# Nanobody mutations at a helical face of FliT

The binder covers a largely helical surface of the flagellar protein FliT from Pantoea, where a tryptophan, a valine and an isoleucine lie among glutamines, serines and glutamates. It is a 113-residue nanobody, and both chains are numbered sequentially, without an antibody numbering scheme.

Target sequence: MKFNELLGWYEQLLSQSNTMIVQAKNGQWEALIESEMIYLQSVEVISSEQANNGYRSSSRKEIRSLLNKVLANEDELKNLLSSRMDEIRSQPYVAMQ

Starting nanobody: QVQLQESGGGLVQPGGSLRLSCAASGTTVRNSILGWYRQAPGKERELVASIQGDDFTNYAESVEGRFTISRDNVKNTLYLQMNSLKPEDTAMYYCRDLVSKSWGQGTQVTVSS

Computed backbone of the complex, before any changes:
Amino acid sequence: MKFNELLGWYEQLLSQSNTMIVQAKNGQWEALIESEMIYLQSVEVISSEQANNGYRSSSRKEIRSLLNKVLANEDELKNLLSSRMDEIRSQPYVAMQ
Amino acid sequence: QVQLQESGGGLVQPGGSLRLSCAASGTTVRNSILGWYRQAPGKERELVASIQGDDFTNYAESVEGRFTISRDNVKNTLYLQMNSLKPEDTAMYYCRDLVSKSWGQGTQVTVSS
Repeated sequence: MKFNELLGWYEQLLSQSNTMIVQAKNGQWEALIESEMIYLQSVEVISSEQANNGYRSSSRKEIRSLLNKVLANEDELKNLLSSRMDEIRSQPYVAMQ
Repeated sequence: QVQLQESGGGLVQPGGSLRLSCAASGTTVRNSILGWYRQAPGKERELVASIQGDDFTNYAESVEGRFTISRDNVKNTLYLQMNSLKPEDTAMYYCRDLVSKSWGQGTQVTVSS
């Protein structure tokens, strides 16, 4: 796999993680589940391609920057999900059921 | 087992258009990552375009703006619309399910004056 293809995959990951953040903020939980499945598929493909290719140092700066943004989105998504879980647990009829 | 069958290749003049089709079975195009690859004589197979879900497409720089990947979830079929074809687009085109790593048999596209 060529370096420009790998950059495209990481740009797609960033776009997918941005979509999940928007869905979580808008309370679109069913859509978020579907987006997480799509996201995890992309992660699996990228992991497989990186294991097979071994990219060089001059190209890793751009990938590292995209990865850092993706990881920041994952952290934000975890916080949004944690807040949603706390909200559900505080609802009287949901907590009793 | 995933099975992919390409069609729609042929001979076309520069500036012409073709639409490739890939009929899939054993997988659902809606739920997978699908792509078109091509292999020109003496070159390695390269990704041309990929699609995942409704919103996530990726294109090789050499085809961006000229090719469009799409799918029909009812027919379980992947498409590649190729416009403004150039001689350098001459290659065997392959459909791939990137999740299962399955390949089709290929369809030849030849762009020649």

In the starting model, the nanobody's CDR1 lies against target W9, Q41 and V45, CDR2 spans target G8 to Q16 and reaches I38 to S42, and CDR3 meets target W9, V45 and S48. All structures are predicted, and every effect reflects a model's score for the interface, not a measurement. Each trial mutates the running best and is compared with it.

## CDR2 and its neighbours

Trial 1, Q52Y, replaces a binder glutamine that hydrogen-bonds to target Q12, Q16, Q41, S42 and the backbone of I38, and also packs against I38. The variant scores below the starting design. It cannot be placed on the target with confidence, perhaps because a rigid ring cannot reproduce the amide's many bonds.

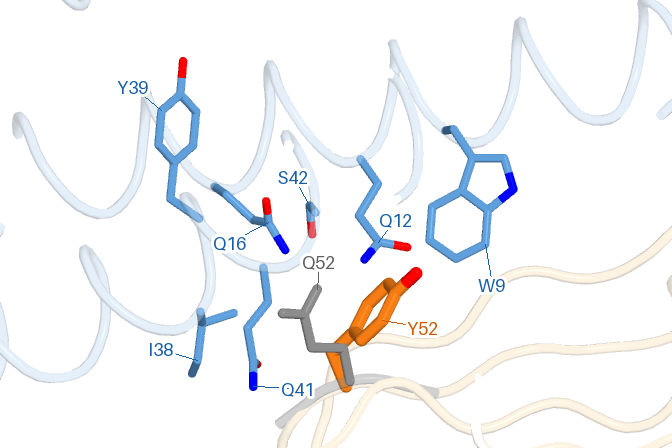
Q52Y laid onto the earlier pose near target Q12, Q16, Q41 and S42, with the old side chain gray, the new one orange and target residues blue. The close-ups each come from a single predicted structure, whose polar contacts are dashed; some don't hold up in repeat predictions, and the text doesn't count them.

Trial 2, Q52L+T57S, changes the same glutamine and a threonine with no stable target contact. The pair is inferior by the score, and its pose is uncertain. Leucine's lack of polar groups is a plausible cause, though T57S is not tested separately.

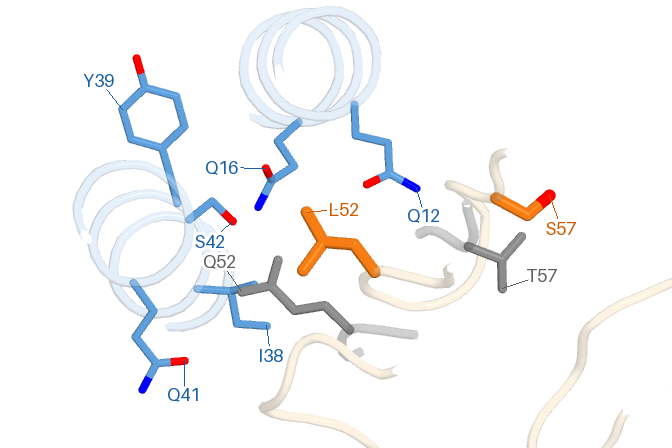
Q52L+T57S near target Q12, Q16, I38 and S42.

In trial 3, F56Y+R96Y, the original phenylalanine rests on target Q12, S15 and Q16, while the CDR3 arginine only grazes target E49. This design also scores below the start. No reliable pose emerges to show whether the added hydroxyl or the lost charge matters more.

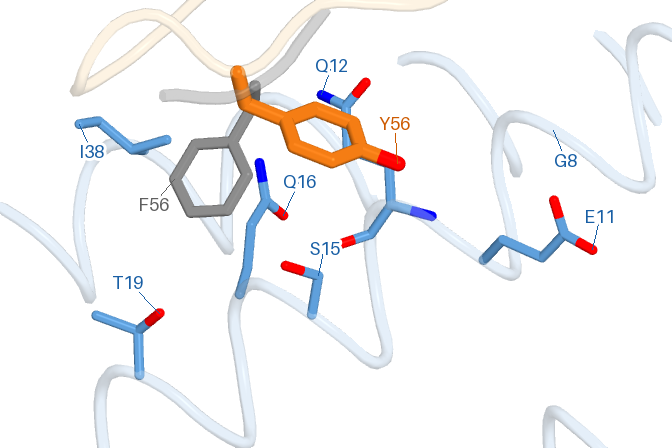
F56Y laid onto the earlier pose beside target Q12, S15 and Q16.

Trial 4, V99H, alters a CDR3 valine at the fringe of target Q41. By the score, the variant is inferior. Its placement is unresolved, and so slight an original contact does not explain the drop.

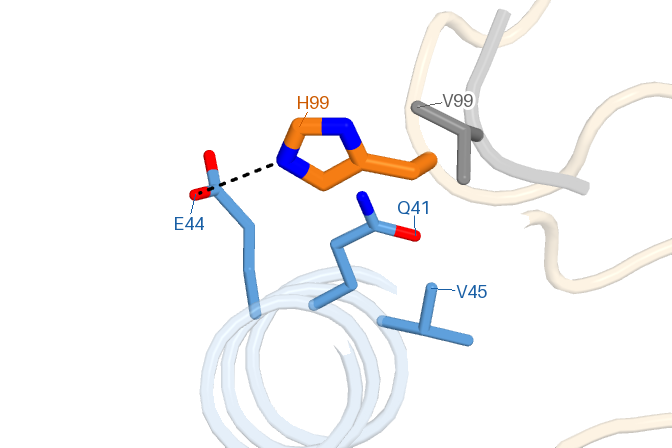
V99H beside target Q41, E44 and V45.

Trial 5, S50T+G53S, enlarges a serine lying against target W9 and a glycine that brushes target I38. The score is about level, and the start remains the running best. Binder T50 still meets W9, and S53 lightly touches I38 and Q41. Binder D54 gains a hydrogen bond to target Q12, and N58 gains one to the E5 backbone, but Q52 loses its Q12 bond and its I38 contacts. These changes may cancel.

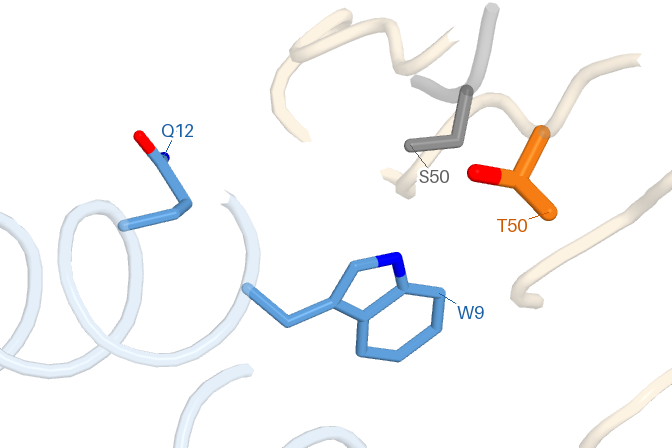
S50T beside target W9 and Q12.

## The patch around target W9 and V45

Trial 6, G53L+L98W, changes that glycine near target I38 and a CDR3 leucine packed against target W9 and V45. It scores below the start, with no dependable pose. Both replacements are much bulkier, so crowding at either site is possible.

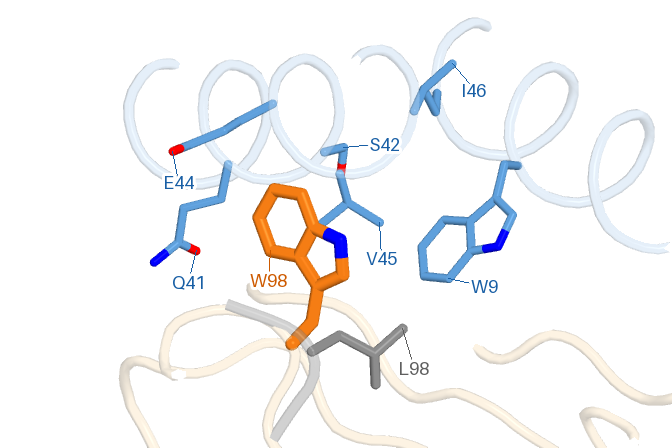
L98W laid onto the earlier pose near target W9 and V45.

Trial 7, I33F, replaces a CDR1 isoleucine in contact with target W9, Q41 and V45. It scores far above the start and becomes the running best. Binder F33 lies against W9, S42 and V45. Target W9 also gains packing from binder L47 and N58 and a hydrogen bond from S50. The aromatic ring probably fills this nonpolar patch better and helps neighbouring residues close around the tryptophan.

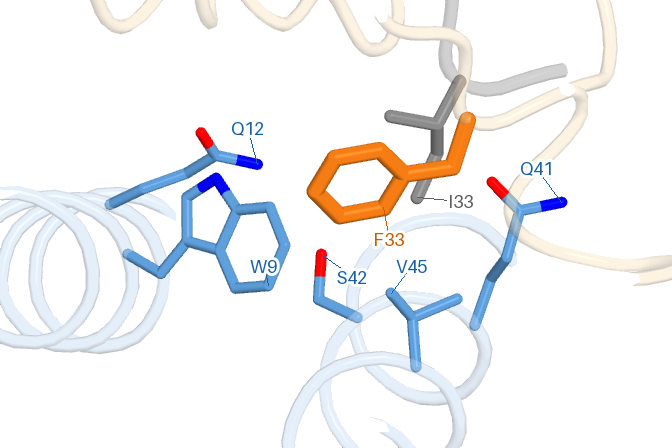
I33F among target W9, Q41, S42 and V45.

Trial 8, Q52T+L98R, removes the glutamine bonded to target Q12, Q16, Q41 and S42, along with the leucine that now touches W9, V45 and E49. The result is far inferior by the score. No pose is trustworthy, but threonine may lack the reach for those bonds, and arginine would bring charge into a largely nonpolar contact.

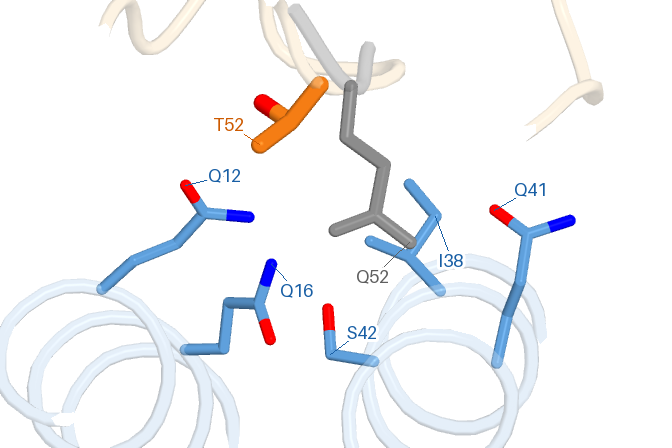
Q52T laid onto the earlier pose near target Q12, Q16, Q41 and S42.

Trial 9, N58K+R96F, changes an asparagine against target G8 and W9 and an arginine that now forms a salt bridge with target E49. It scores far below the running best. The pose shifts: binder F96 reaches W9, K58 finds no steady partner, S50 leaves W9 and L47 leaves E5. The new aromatic contact apparently cannot offset the lost salt bridge and packing.

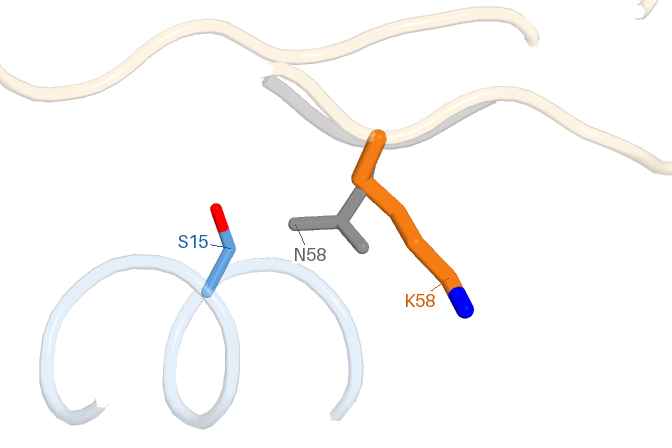
N58K near target S15, with the old binder laid onto the new pose.

Trial 10, F33A+L98V, shortens two binder side chains that both cover target W9 and V45. The design falls far below the running best in score and has no convincing placement. Too little nonpolar surface probably remains to cover the patch.

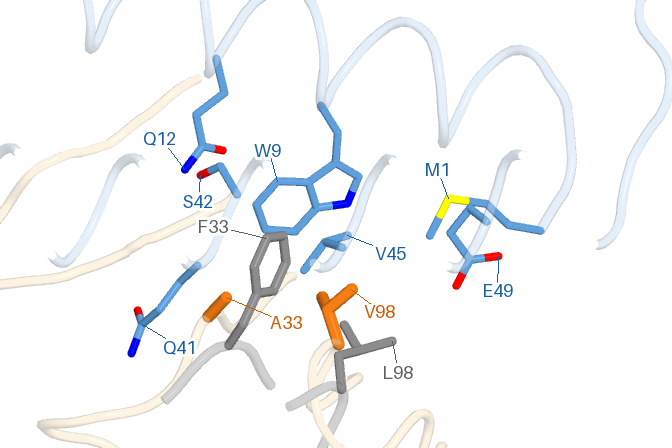
F33A+L98V around target W9, S42, V45 and E49.

Trial 11, Q52F, again replaces the glutamine bonded to target Q12, Q16, Q41 and S42. It is inferior by the score. Binder F52 packs against W9, Q12, S42, V45 and I46, but F33 and L98 both lose W9, with F33 gaining Q41, and binder N31 loses its backbone bond to Q41. The second ring seems to compete for an occupied patch while giving up the amide's hydrogen bonds.

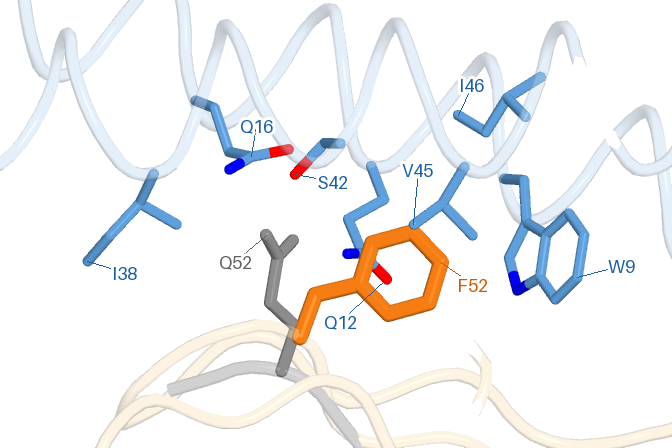
Q52F among target W9, Q12, S42, V45 and I46.

Trial 12, F33Y+K101S, adds a hydroxyl to the ring on target W9, S42 and V45 and shortens a lysine hydrogen-bonded to target S48. The pair scores far below the running best. Binder Y33 keeps S42 and V45 but loses W9, and S101 has no lasting contact. Binder S50 also leaves W9, and N58 leaves G8. The hydroxyl may disturb the fit around the tryptophan, although the lost lysine bond could contribute.

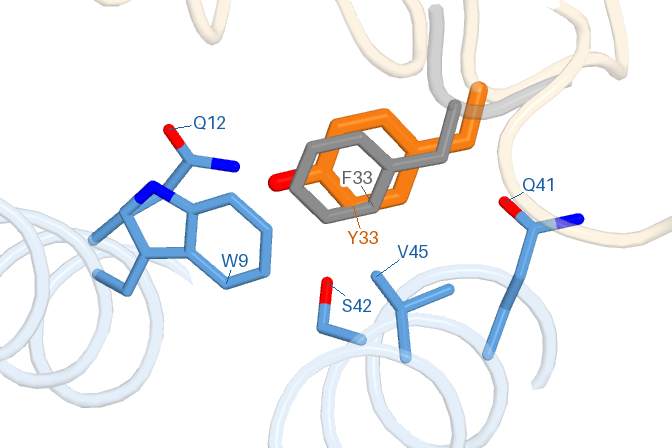
F33Y near target W9, S42 and V45.

## The rim and the glutamine-rich side

Trial 13, N31D+N58D, changes two binder asparagines, one bonded through its backbone to target Q41 and the other lying on target G8 and W9. By the score it is far inferior, and its pose is undetermined. Added negative charge may be unwelcome, particularly at position 58 near target E5.

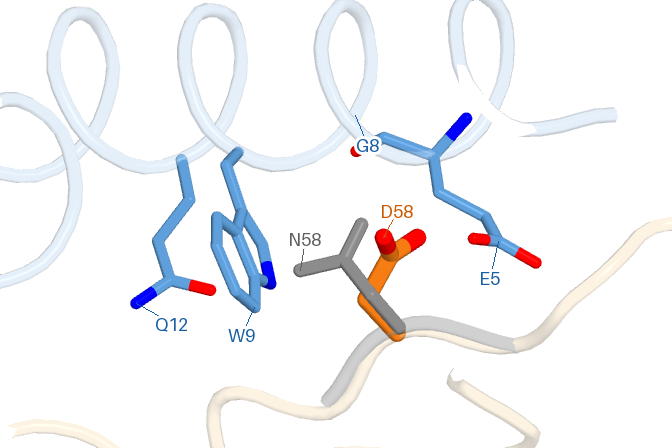
N58D laid onto the earlier pose beside target E5, G8 and W9.

Trial 14, F56I+L98Y, replaces the phenylalanine now on target Q12, Q16 and I38 and the leucine on W9, V45 and E49. It scores below the running best. Binder Y98 keeps the same partners, while I56 retains only Q12 and Q16. Binder Q52 loses its bonds to those two glutamines, and N31 loses its bond to Q41, suggesting that the altered shapes unsettle nearby polar contacts.

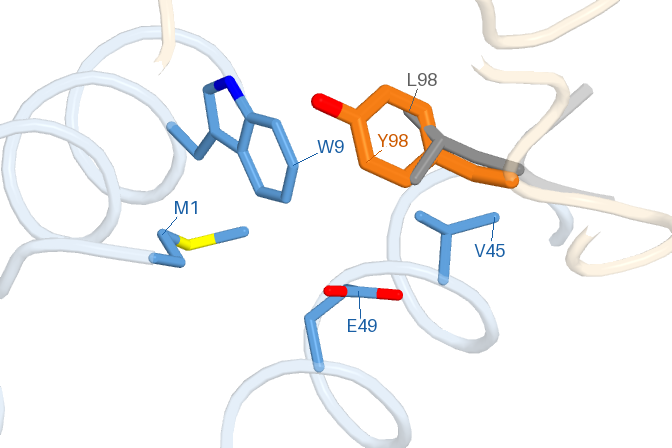
L98Y beside target W9, V45 and E49.

Trial 15, S50N+K101F, alters the serine that packs and hydrogen-bonds with target W9 and the lysine bonded to target S48. The variant is inferior by a wide margin in score, with no credible pose. Asparagine may fit poorly beside the tryptophan, and phenylalanine cannot supply the lysine's bond.

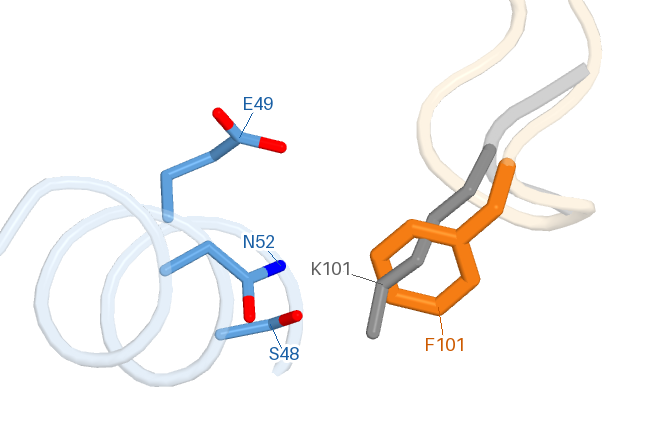
K101F laid onto the earlier pose near the target's S48, E49 and N52.

Trial 16, F56Y+L98K, returns to the ring on target Q12, Q16 and I38 and the leucine on W9, V45 and E49. It scores far below the running best and is not reliably placed. A charge against W9 and V45 could be costly, as suspected in trial 8, but F56Y also appears in the lower-scoring pair of trial 3.

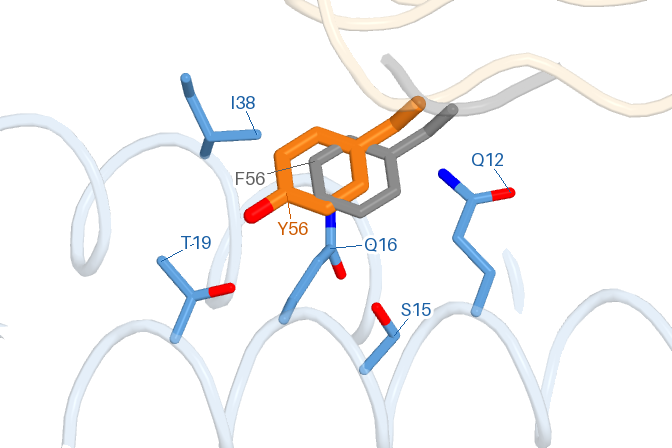
F56Y near target Q12, Q16 and I38.

Trial 17, F56L+N58L, changes that same ring and the asparagine on target G8 and W9. The pair is superior by the score and joins I33F in the running best. Binder L56 covers Q12 and Q16, and L58 spans E5, G8 and W9. Binder N31 gains packing on I38, and T57 gains a backbone bond to Q12, while Q52 loses its I38 contacts and its Q41 bond. Leucine at 58 plausibly extends the nonpolar cover over W9, though neither mutation is isolated.

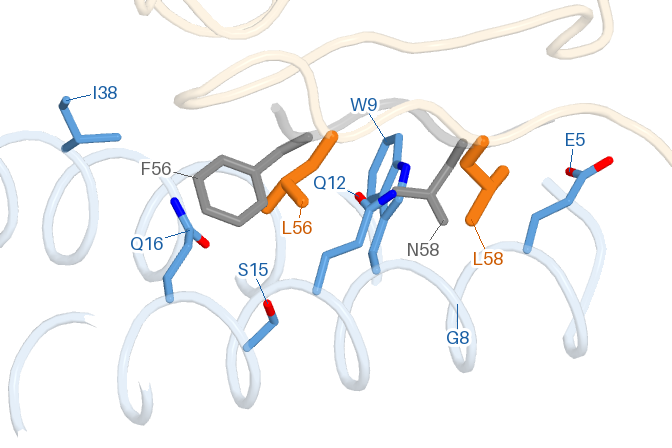
F56L+N58L along target E5, G8, W9, Q12 and Q16.

Trial 18, S32D+Q52N, changes a serine just within reach of target Q41 and the glutamine now bonded only to target Q12 and S42. It scores above the running best, and both mutations are carried forward. Binder D32 remains marginal to Q41. Binder N52 and D54 each hydrogen-bond to target Q16, and framework E61 gains a bond to target N4. A shorter amide may suit the adjusted loop while preserving polar bonding, but the credit belongs to the pair.

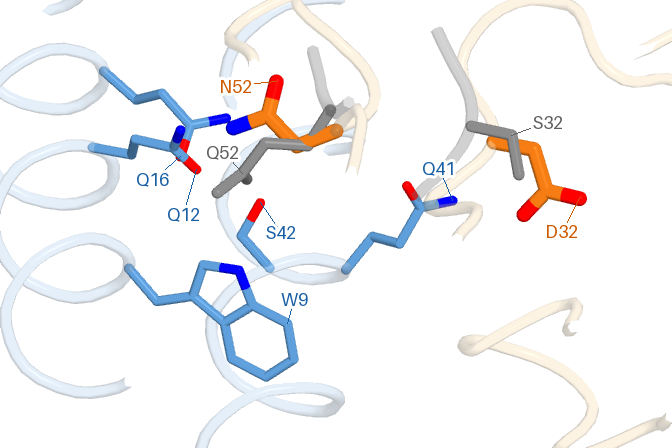
S32D+Q52N near target Q12, Q16, Q41 and S42.

Trial 19, F33A+L98F, removes the ring on target W9, S42 and V45 and installs one in place of the leucine on W9, V45 and E49. It scores far below the running best. Binder F98 keeps the leucine's partners, but A33 offers only a backbone bond to Q41. Binder L58 loses W9, and E61 loses N4. A ring at 98 apparently cannot stand in for one at 33.

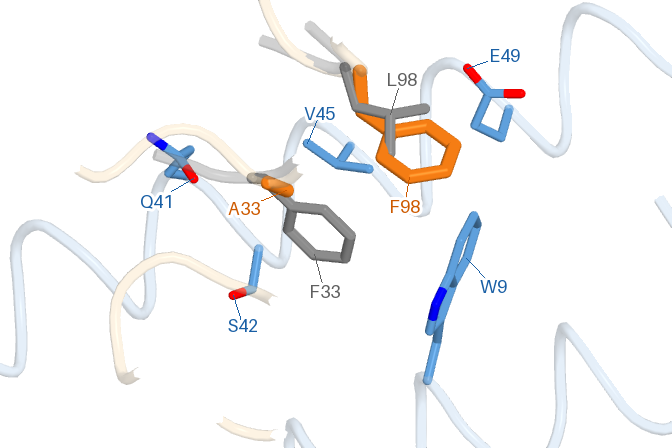
F33A+L98F around target W9, Q41, V45 and E49.

## The complete interface

The best design is that of trial 18, carrying S32D+I33F+Q52N+F56L+N58L. It scores far above the start, and its interface is predicted with confidence.

Final nanobody: QVQLQESGGGLVQPGGSLRLSCAASGTTVRNDFLGWYRQAPGKERELVASINGDDLTLYAESVEGRFTISRDNVKNTLYLQMNSLKPEDTAMYYCRDLVSKSWGQGTQVTVSS

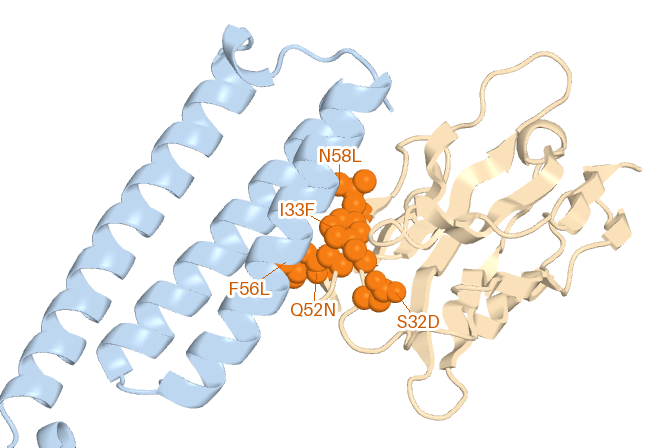
The final complex, with the target pale blue, the binder pale orange and side chains that differ from the start as orange spheres.

The predictions favor close nonpolar cover of target W9 and V45. Phenylalanine at binder position 33 has the clearest support, as the only single mutation to raise the score. Leucines at 58 and 98 flank it, and a small serine at 50 hydrogen-bonds to W9. All six replacements of L98 score lower, although each comes with a second mutation.

Toward target Q12 and Q16, the models favor an amide at binder position 52, finally asparagine, with D54 and the T57 backbone adding hydrogen bonds and L56 providing packing. At the rim, the favored design keeps the binder's N31 backbone bond to target Q41, the R96 salt bridge to target E49 and the E61 bond to target N4.

The predictions disfavor aromatic residues at binder position 52 and histidine at 99. On the weaker evidence of paired mutations, they also argue against alanine or tyrosine at 33, leucine or threonine at 52, tyrosine at 56, charges at 58 or 98, and the loss of R96 or K101.